The surface this binder covers is a patch of strands and loops on a ricin B lectin domain-containing protein from Bacillus. The loops present valine, leucine and methionine side chains, while the strands add aspartates, aromatic rings and a proline. The binder is a 71-residue minibinder.

Target sequence: MKKHLIRVIMVASVITSFPTTMLAADDSDPVTKNGERLQYNTPYYVRDKNLPHKGGVTFEPWVLDDYVLFAHSSTDNGIPIIFENKNKTDGFINSDDWIRIKSSKASKTGAQYWAPDEMLKSVYLSNDDRTDHKIYGSSTDNSIGIGVFYQSQMGRGKLVKEFWEYEGTHAEKSWLKQELRKRLEVPSLSNRQTPFEVIRTNE

Starting binder: MENATTYIVSVIATLDGEEYDVTVTVRVDDDDEDNYELDTASDRPVPDPELLKIVAEKVYFDMVRPYLRAQ

Structure prediction before any mutation:
């Protein structure tokens, strides 16, 4: 029997009101592998630049949900995703936008939208399109990062704002995981560990 | 735990590509929602019993604890 003593980190909602200046210093607008600005409502493959043998992002059922992982083949680009914004129907994605990520193919239950799994520190498909993400580029290459903000409670009810970034893993099944990159009240910055590449589906 | 409330939750879990009907029994201390006990029963033997522990933990965090916090 397991006793669970930790309640502090479970924040129920992604915070969409953070100023964009709270992101890491590398806040370039996101581009494809070929340097083209990312566009809304356009299908893209996503690959891990550091794990080219894992192929592209897809999903499969696991436990109780459909979880986002890599296809496990360098020649399989996975299932395309589409970036959305509740206030924009077209145009270029800016690093200060709040975006939603939709699988171009629905799961058997109809789920399409990427959502963070706070317990497993992973990413699953939800029917709820309300999870807002940040996506940002690099000043030094054409890679991108994707993540979410949380509010978590520490100590005497003090709220701490955190940025958690998605990345692949070296495991046999490379599920997307979340990694804490920044606490806005604490100087604790790390370089992005998993630069993603975004590739147009007709390329 | 002295006083506990029992929640019984039935879910379909996918483990190693196969679906299982899993019943999760969750006993939660009436005075401390972080003090809970989990038990599982599946409709048939699972390939890795550790996966059932993950199923049970997800049931608590995704279903039982949100219900308790909404009371």
């Amino acid at each position: 029997m397991k006793k669970h003593l930790i309640r502090v980190i479970m924040v129920a909602s992604v915070i969409t009101s953070f100023p964009t200046t709270m992101l890491a210093a590398d806040d370039s607008d996101p581009v494809t592998k070929n340097g083209e600005r990312l566009q809304y409502n356009t299908p893209y493959y996503v690959r891990d630049k550091n794990l080219p043998h894992k192929g592209g992002v897809t999903f499969e059922p696991w436990v109780l949900d459909d979880y986002v992982l890599f296809a496990h083949s360098s020649t399989d680009n996975g299932i395309p995703i589409i970036f959305e914004n509740k206030n924009k129907t077209d145009g270029f994605i800016n690093s200060d936008d709040w975006i939603r990520i939709k699988s171009s193919k629905a799961s058997k239950t109809g789920a399409q939208y990427w959502a963070p799994d706070e317990m497993l520190k992973s990413v699953y498909l939800s029917n709820d399109d309300r999870t807002d993400h940040k996506i940002y580029g690099s000043s030094t290459d054409n890679s991108i990062g994707i993540g979410v903000f949380y509010q978590s409670q520490m100590g005497r009810g003090k709220l701490v704002k955190e940025f958690w970034e998605y990345e692949g893993t070296h495991a046999e099944k490379s599920w997307l995981k979340q990694e804490l990159r920044k606490r806005l009240e604490v100087p604790s910055l790390s370089n992005r560990q998993t630069p993603f590449e975004v590739i147009r589906t007709n390329e | 735990m002295e006083n506990a409330t029992t929640y019984i939750v039935s879910v379909i879990a996918t483990l190693d590509g196969e679906e299982y009907d899993v019943t999760v029994t969750v006993r939660v201390d009436d005075d401390d929602e972080d003090n809970y006990e989990l038990d599982t029963a599946s409709d048939r033997p699972v390939p890795d019993p550790e996966l059932l522990k993950i199923v049970a933990e997800k049931v608590y965090f995704d279903m039982v604890r949100p219900y308790l916090r909404a009371q």

Every structure and binding outcome here is a computer prediction, not a measurement.

At the start, the binder's first strand rests V11 on target L64 and T14 on target P61, with a backbone hydrogen bond from T14 to target V63. From the binder's helix, I54 meets target V63, while E57 and F61 lie against target M119. Binder K58 packs against target L64, M119 and L120, forms salt bridges with D65 and D117, and hydrogen-bonds to Y67. Each step makes substitutions in the incumbent, the best binder so far.

In the first step, I54->K with K58->Q sharply lowers predicted binding. No reliable bound arrangement emerges. One substitution puts a charge where isoleucine met target V63, and the other removes the charge that paired with the target's aspartates. Either could be responsible.

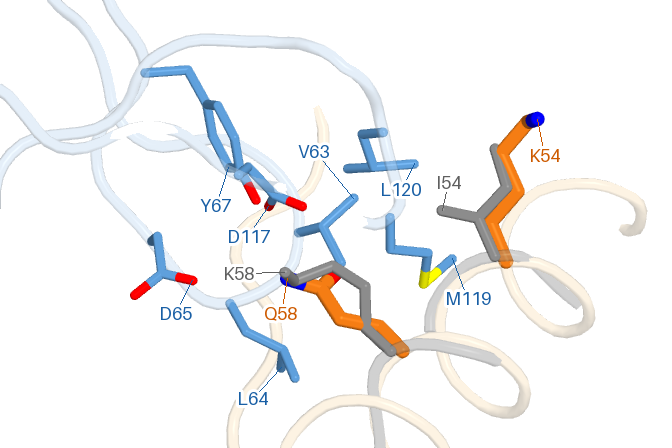
I54->K and K58->Q overlaid on the incumbent's pose near target V63, D65 and D117, with old side chains gray, new ones orange and target residues blue. Each close-up shows one of several predicted models, with close polar atoms joined by dashes; the text counts only contacts that most of the models share.

For the E37->Y variant, predicted binding stays about the same. Neither glutamate nor tyrosine makes lasting contact with the target from this site on the binder's third strand, which probably explains the indifference. The substitution is not kept.

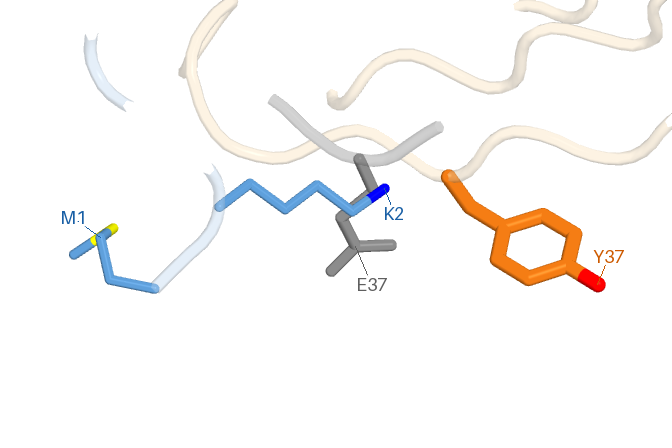
E37->Y, with target M1 and K2.

Given D34->F and K58->H, modelled binding drops. Binder loop residue 34 loses only a glancing contact with target K3. Histidine 58 still touches target M119 and L120 and hydrogen-bonds to D117, but the salt bridges and the contacts with L64 and Y67 disappear as the binder shifts. A shorter, mostly neutral side chain seems only a partial stand-in for lysine, though the loop change may contribute.

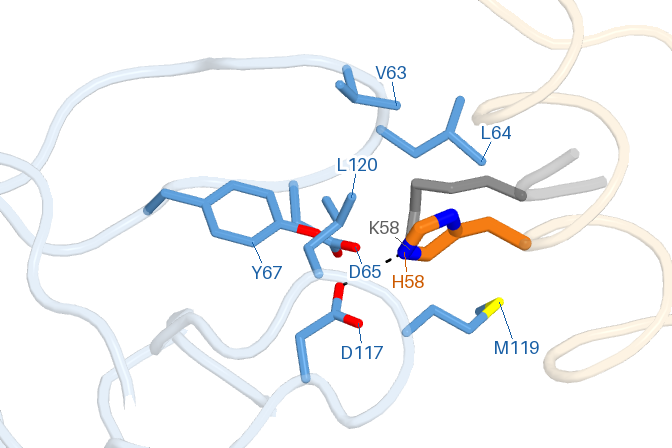
K58->H, with target D117, M119 and L120.

The binder with K58->E is predicted to underperform the incumbent by a wide margin, and it has no dependable placement on the target. This substitution isolates position 58. Glutamate brings negative charge to where lysine paired with target D65 and D117, so attraction plausibly becomes repulsion.

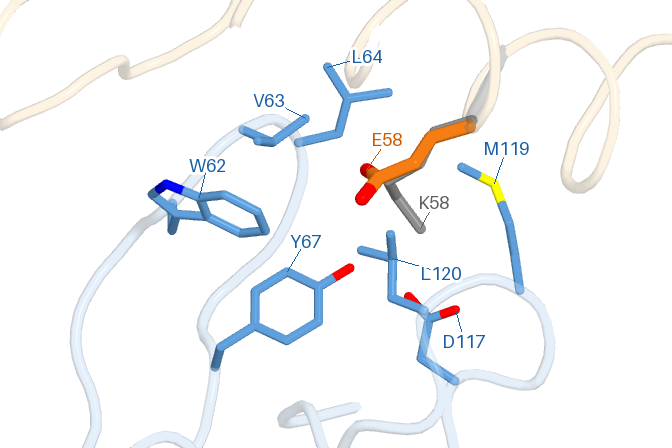
K58->E overlaid on the incumbent's pose, with target Y67, D117 and M119.

Next come V11->F and F61->V, and the result is predicted to be a far looser binder. Its contacts cannot be assigned with confidence. Phenylalanine may crowd target L64, and valine may fall short of target M119, but the two effects cannot be separated.

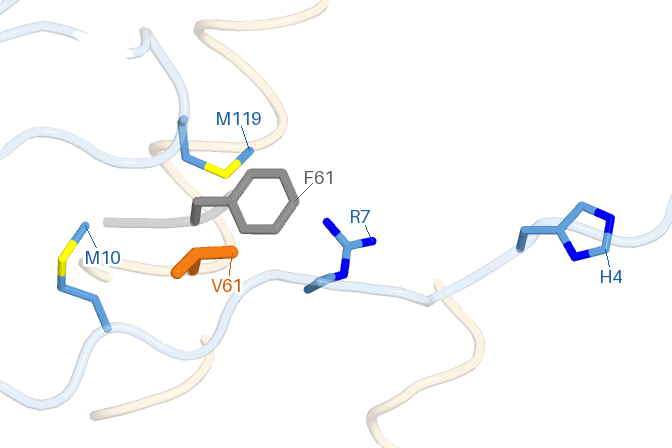
F61->V, with target H4, R7, M10 and M119.

Against the target, the variant with I12->Y and L38->V is expected to perform on par with the incumbent. Binder residue 12 only grazes target V63 and L64 before and after, and residue 38 has no lasting contact in either form. Both strand positions appear peripheral, and the incumbent stays.

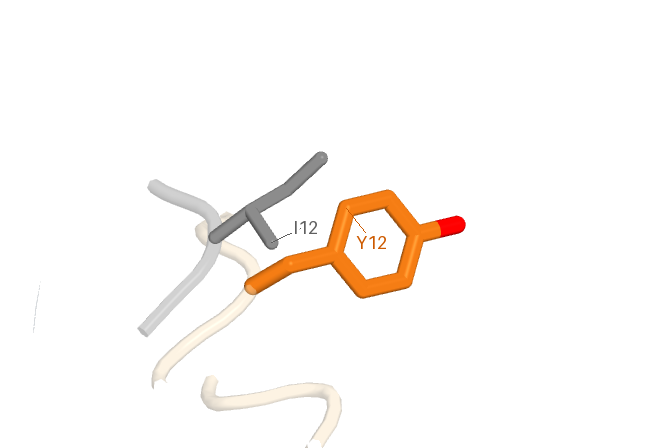
I12->Y, with no target residue near enough to draw.

Here N35->D with K58->I greatly lowers computed binding, leaving no credible complex. Binder N35, on the third strand, has no regular target partner in the incumbent, so suspicion falls on position 58. Isoleucine offers hydrocarbon for packing but cannot replace lysine's salt bridges or hydrogen bond.

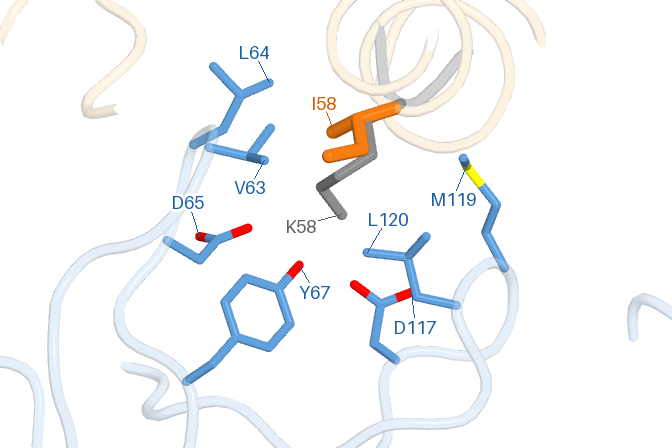
K58->I overlaid on the incumbent's pose, with target D65, Y67 and D117.

For the variant with Y36->F and F61->P, predicted binding deteriorates severely, and the binder's placement becomes uncertain. In the incumbent, Y36 on the third strand merely brushes target K3, whereas F61 leans on target M119. Proline removes that ring and lacks the amide hydrogen a helix needs, making it the likelier cause.

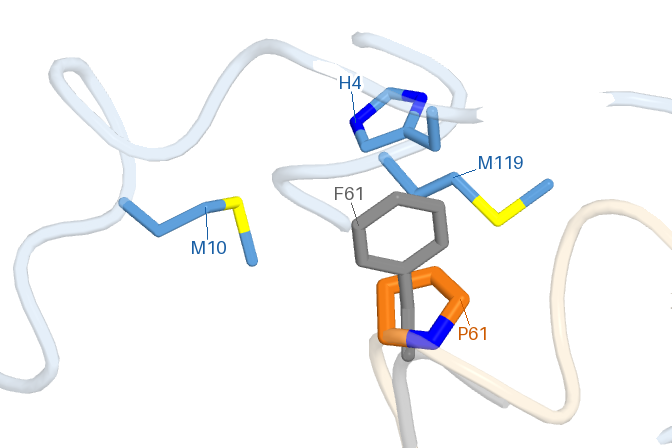
F61->P overlaid on the incumbent's pose, with target H4, M10 and M119.

Modelled binding, given K58->I and D62->E, drops steeply, with no clear docking arrangement. The binder again loses lysine's polar contacts. Its helix residue D62 already sits near the like charge of target D65, and glutamate preserves that charge, so it probably offers no relief.

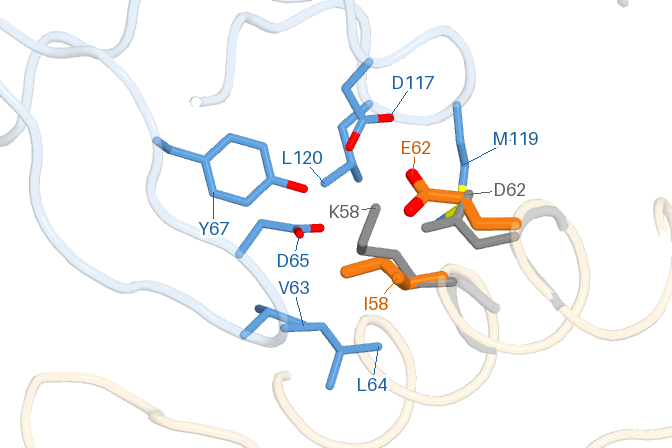
K58->I and D62->E overlaid on the incumbent's pose, with target L64, D65 and D117.

The binder with K58->Y and F61->H falls far below the incumbent in predicted binding and finds no settled position. Tyrosine cannot form salt bridges with the target's aspartates, and histidine is a more polar partner for target M119 than phenylalanine. Both may cost something.

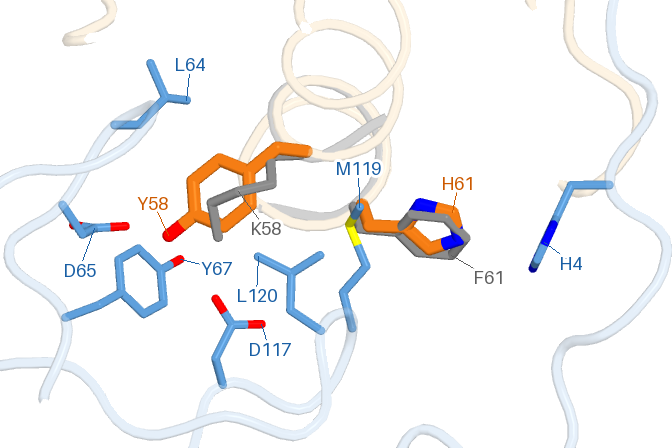
K58->Y and F61->H overlaid on the incumbent's pose, with target D65, D117 and M119.

The next step evaluates T14->M and D16->G, and the result is a tighter predicted binder. Methionine keeps the contact with target P61 and the backbone bond to V63, and also reaches W62. Binder loop residue 16 has no lasting contact either way, although glycine may let the loop bend differently.

The binder shifts, so that its I54 moves from target V63 to L120 and its V55 meets target L64. Binder K58 gives up the salt bridge to target D65 but retains the one to D117. This step alone cannot divide the credit, and both substitutions enter the new incumbent.

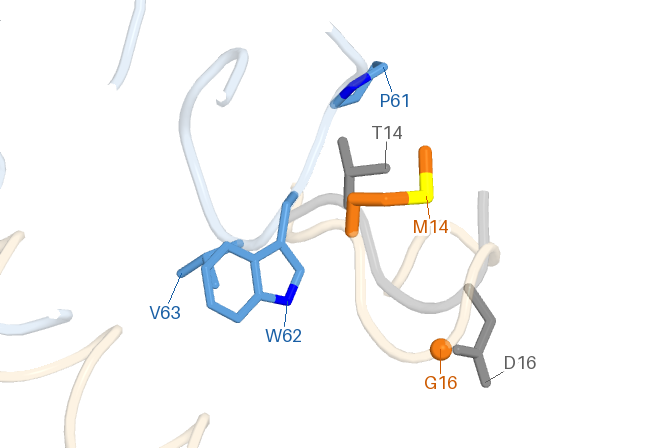
T14->M and D16->G, with target P61, W62 and V63.

Against the target, the variant with K58->Y and F61->W is predicted to perform far worse. No trustworthy complex is obtained. Tryptophan keeps a large hydrophobic ring available for target M119, though it may be too bulky. The feature shared with the earlier tyrosine variant is the loss of the charge that pairs with target D117, a likely common cause.

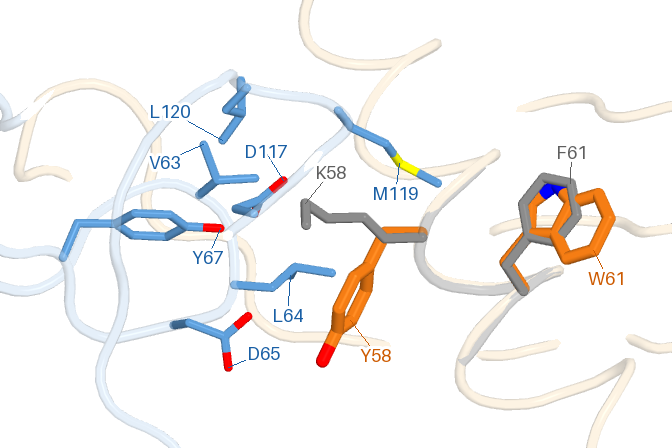
K58->Y and F61->W overlaid on the incumbent's pose, with target Y67, D117 and M119.

Here A4->P with E57->L raises predicted binding. Binder residue 4, early in the first strand, makes no sustained target contact before or after. Leucine 57 lies against target M119 as glutamate did, but a nonpolar side chain should suit methionine better. Binder L51 now touches target V63, and binder I54 gains contact with target M119 while F61 loses it. Leucine is the more plausible contributor, though it is not tested alone. Both substitutions carry forward.

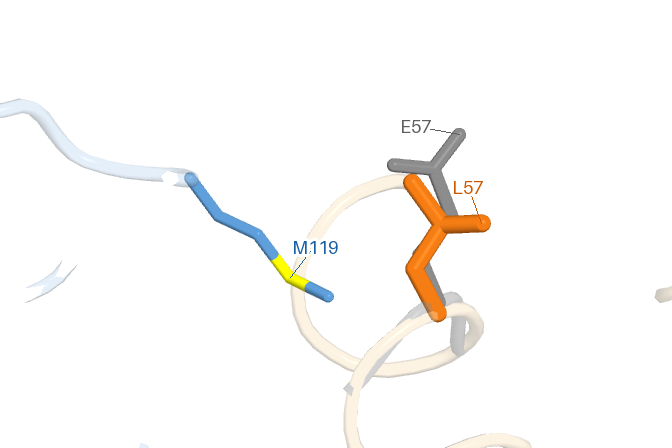
E57->L, with target M119.

For the variant with L15->Y and K58->E, computed binding deteriorates sharply, and the bound geometry is unresolved. Binder L15, on the first strand, only skims target V63 in the incumbent. The charge reversal at 58 produced a similar predicted loss by itself, so it is probably sufficient here, and we learn little about the tyrosine.

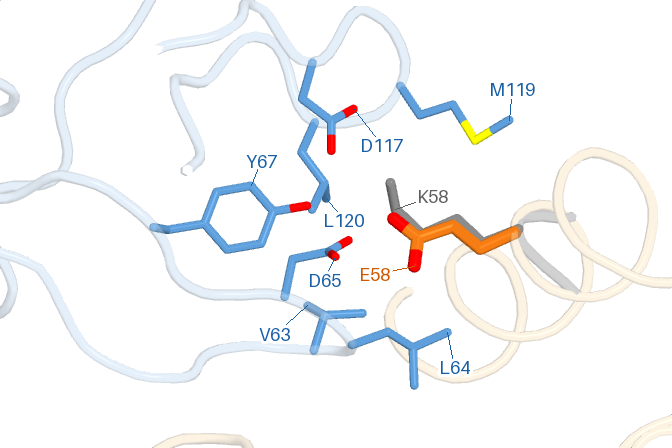
K58->E overlaid on the incumbent's pose, with target D65, Y67 and D117.

Given M14->T, which restores the starting residue, predicted binding rises. Threonine holds the same contacts with target P61 and W62 and the same backbone bond to V63, while binder L15 now settles against target V63. The contacts at 14 do not explain the gain, although threonine's preference for strands may help. This suggests that the earlier paired gain owed more to D16->G than to methionine, with the caution that the binder has since changed elsewhere. The variant becomes the incumbent.

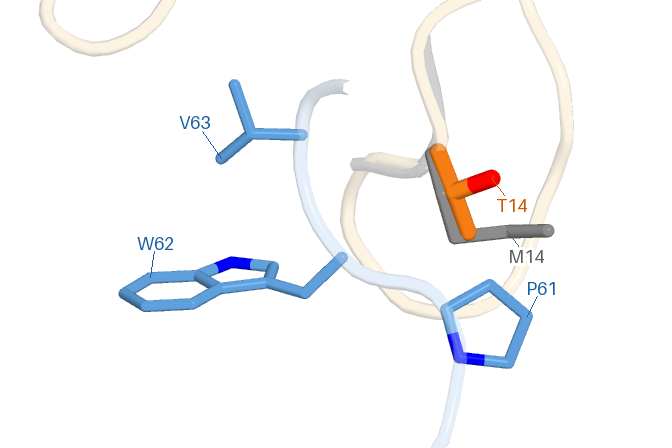
M14->T, with target P61, W62 and V63.

The binder with A13->R and L57->P is expected to underperform the incumbent heavily, and it cannot be placed with any certainty. Arginine puts a long, charged side chain on the first strand where alanine lightly touched target V63 and L64. Proline removes leucine's packing against target M119 and may distort the helix. Either could disrupt the interface.

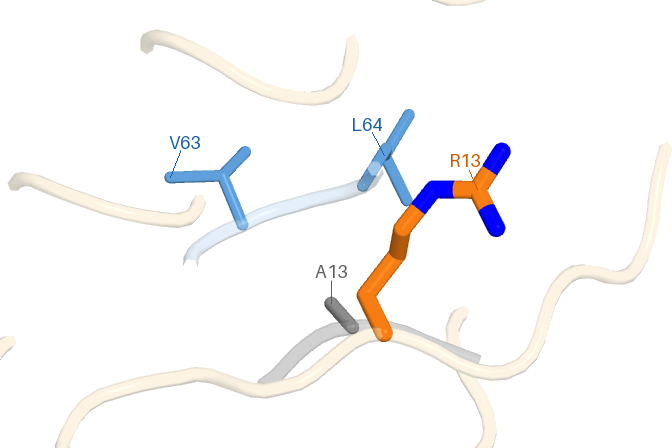
A13->R overlaid on the incumbent's pose, with target V63 and L64.

The best design overall carries A4->P, D16->G and E57->L, with threonine back at position 14. It is predicted to bind far better than the starting design, and its interface is modelled with confidence.

Final binder: MENPTTYIVSVIATLGGEEYDVTVTVRVDDDDEDNYELDTASDRPVPDPELLKIVALKVYFDMVRPYLRAQ

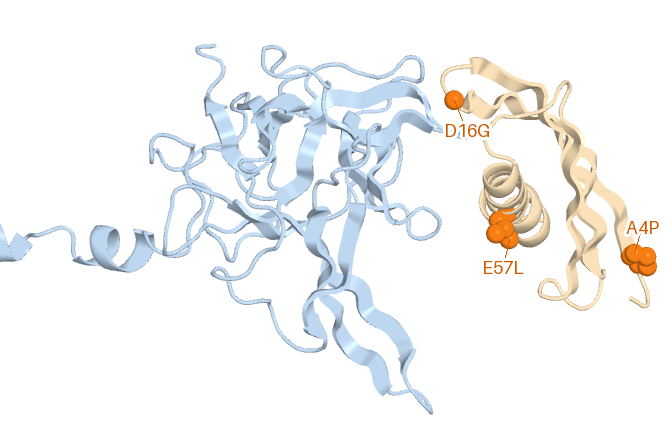
The whole final complex, with the target pale blue, the binder pale orange and side chains that differ from the start as orange spheres.

For this target, the predictions favor a lysine set among hydrophobic side chains. Binder K58 packs against target L64 and M119, hydrogen-bonds to Y67 and forms a salt bridge with D117. Every variant replacing it fares worse in the predictions, although only glutamate is tested alone. Around it, the favored helix places L51 on target W62, I54 on target L120, V55 on target L64, and L57 and F61 on target M119.

On the binder's first strand, the predictions favor aliphatic V11 and L15 against target L64 and V63, and threonine over methionine at 14, where the backbone bonds to target V63. Glycine at 16 and proline at 4 accompany predicted gains without steady contacts of their own. The predictions argue against removing or reversing the charge at 58 and, less directly because these changes come in pairs, against proline in the contact helix, a positive charge at 54, and bulky side chains at 11 or 13.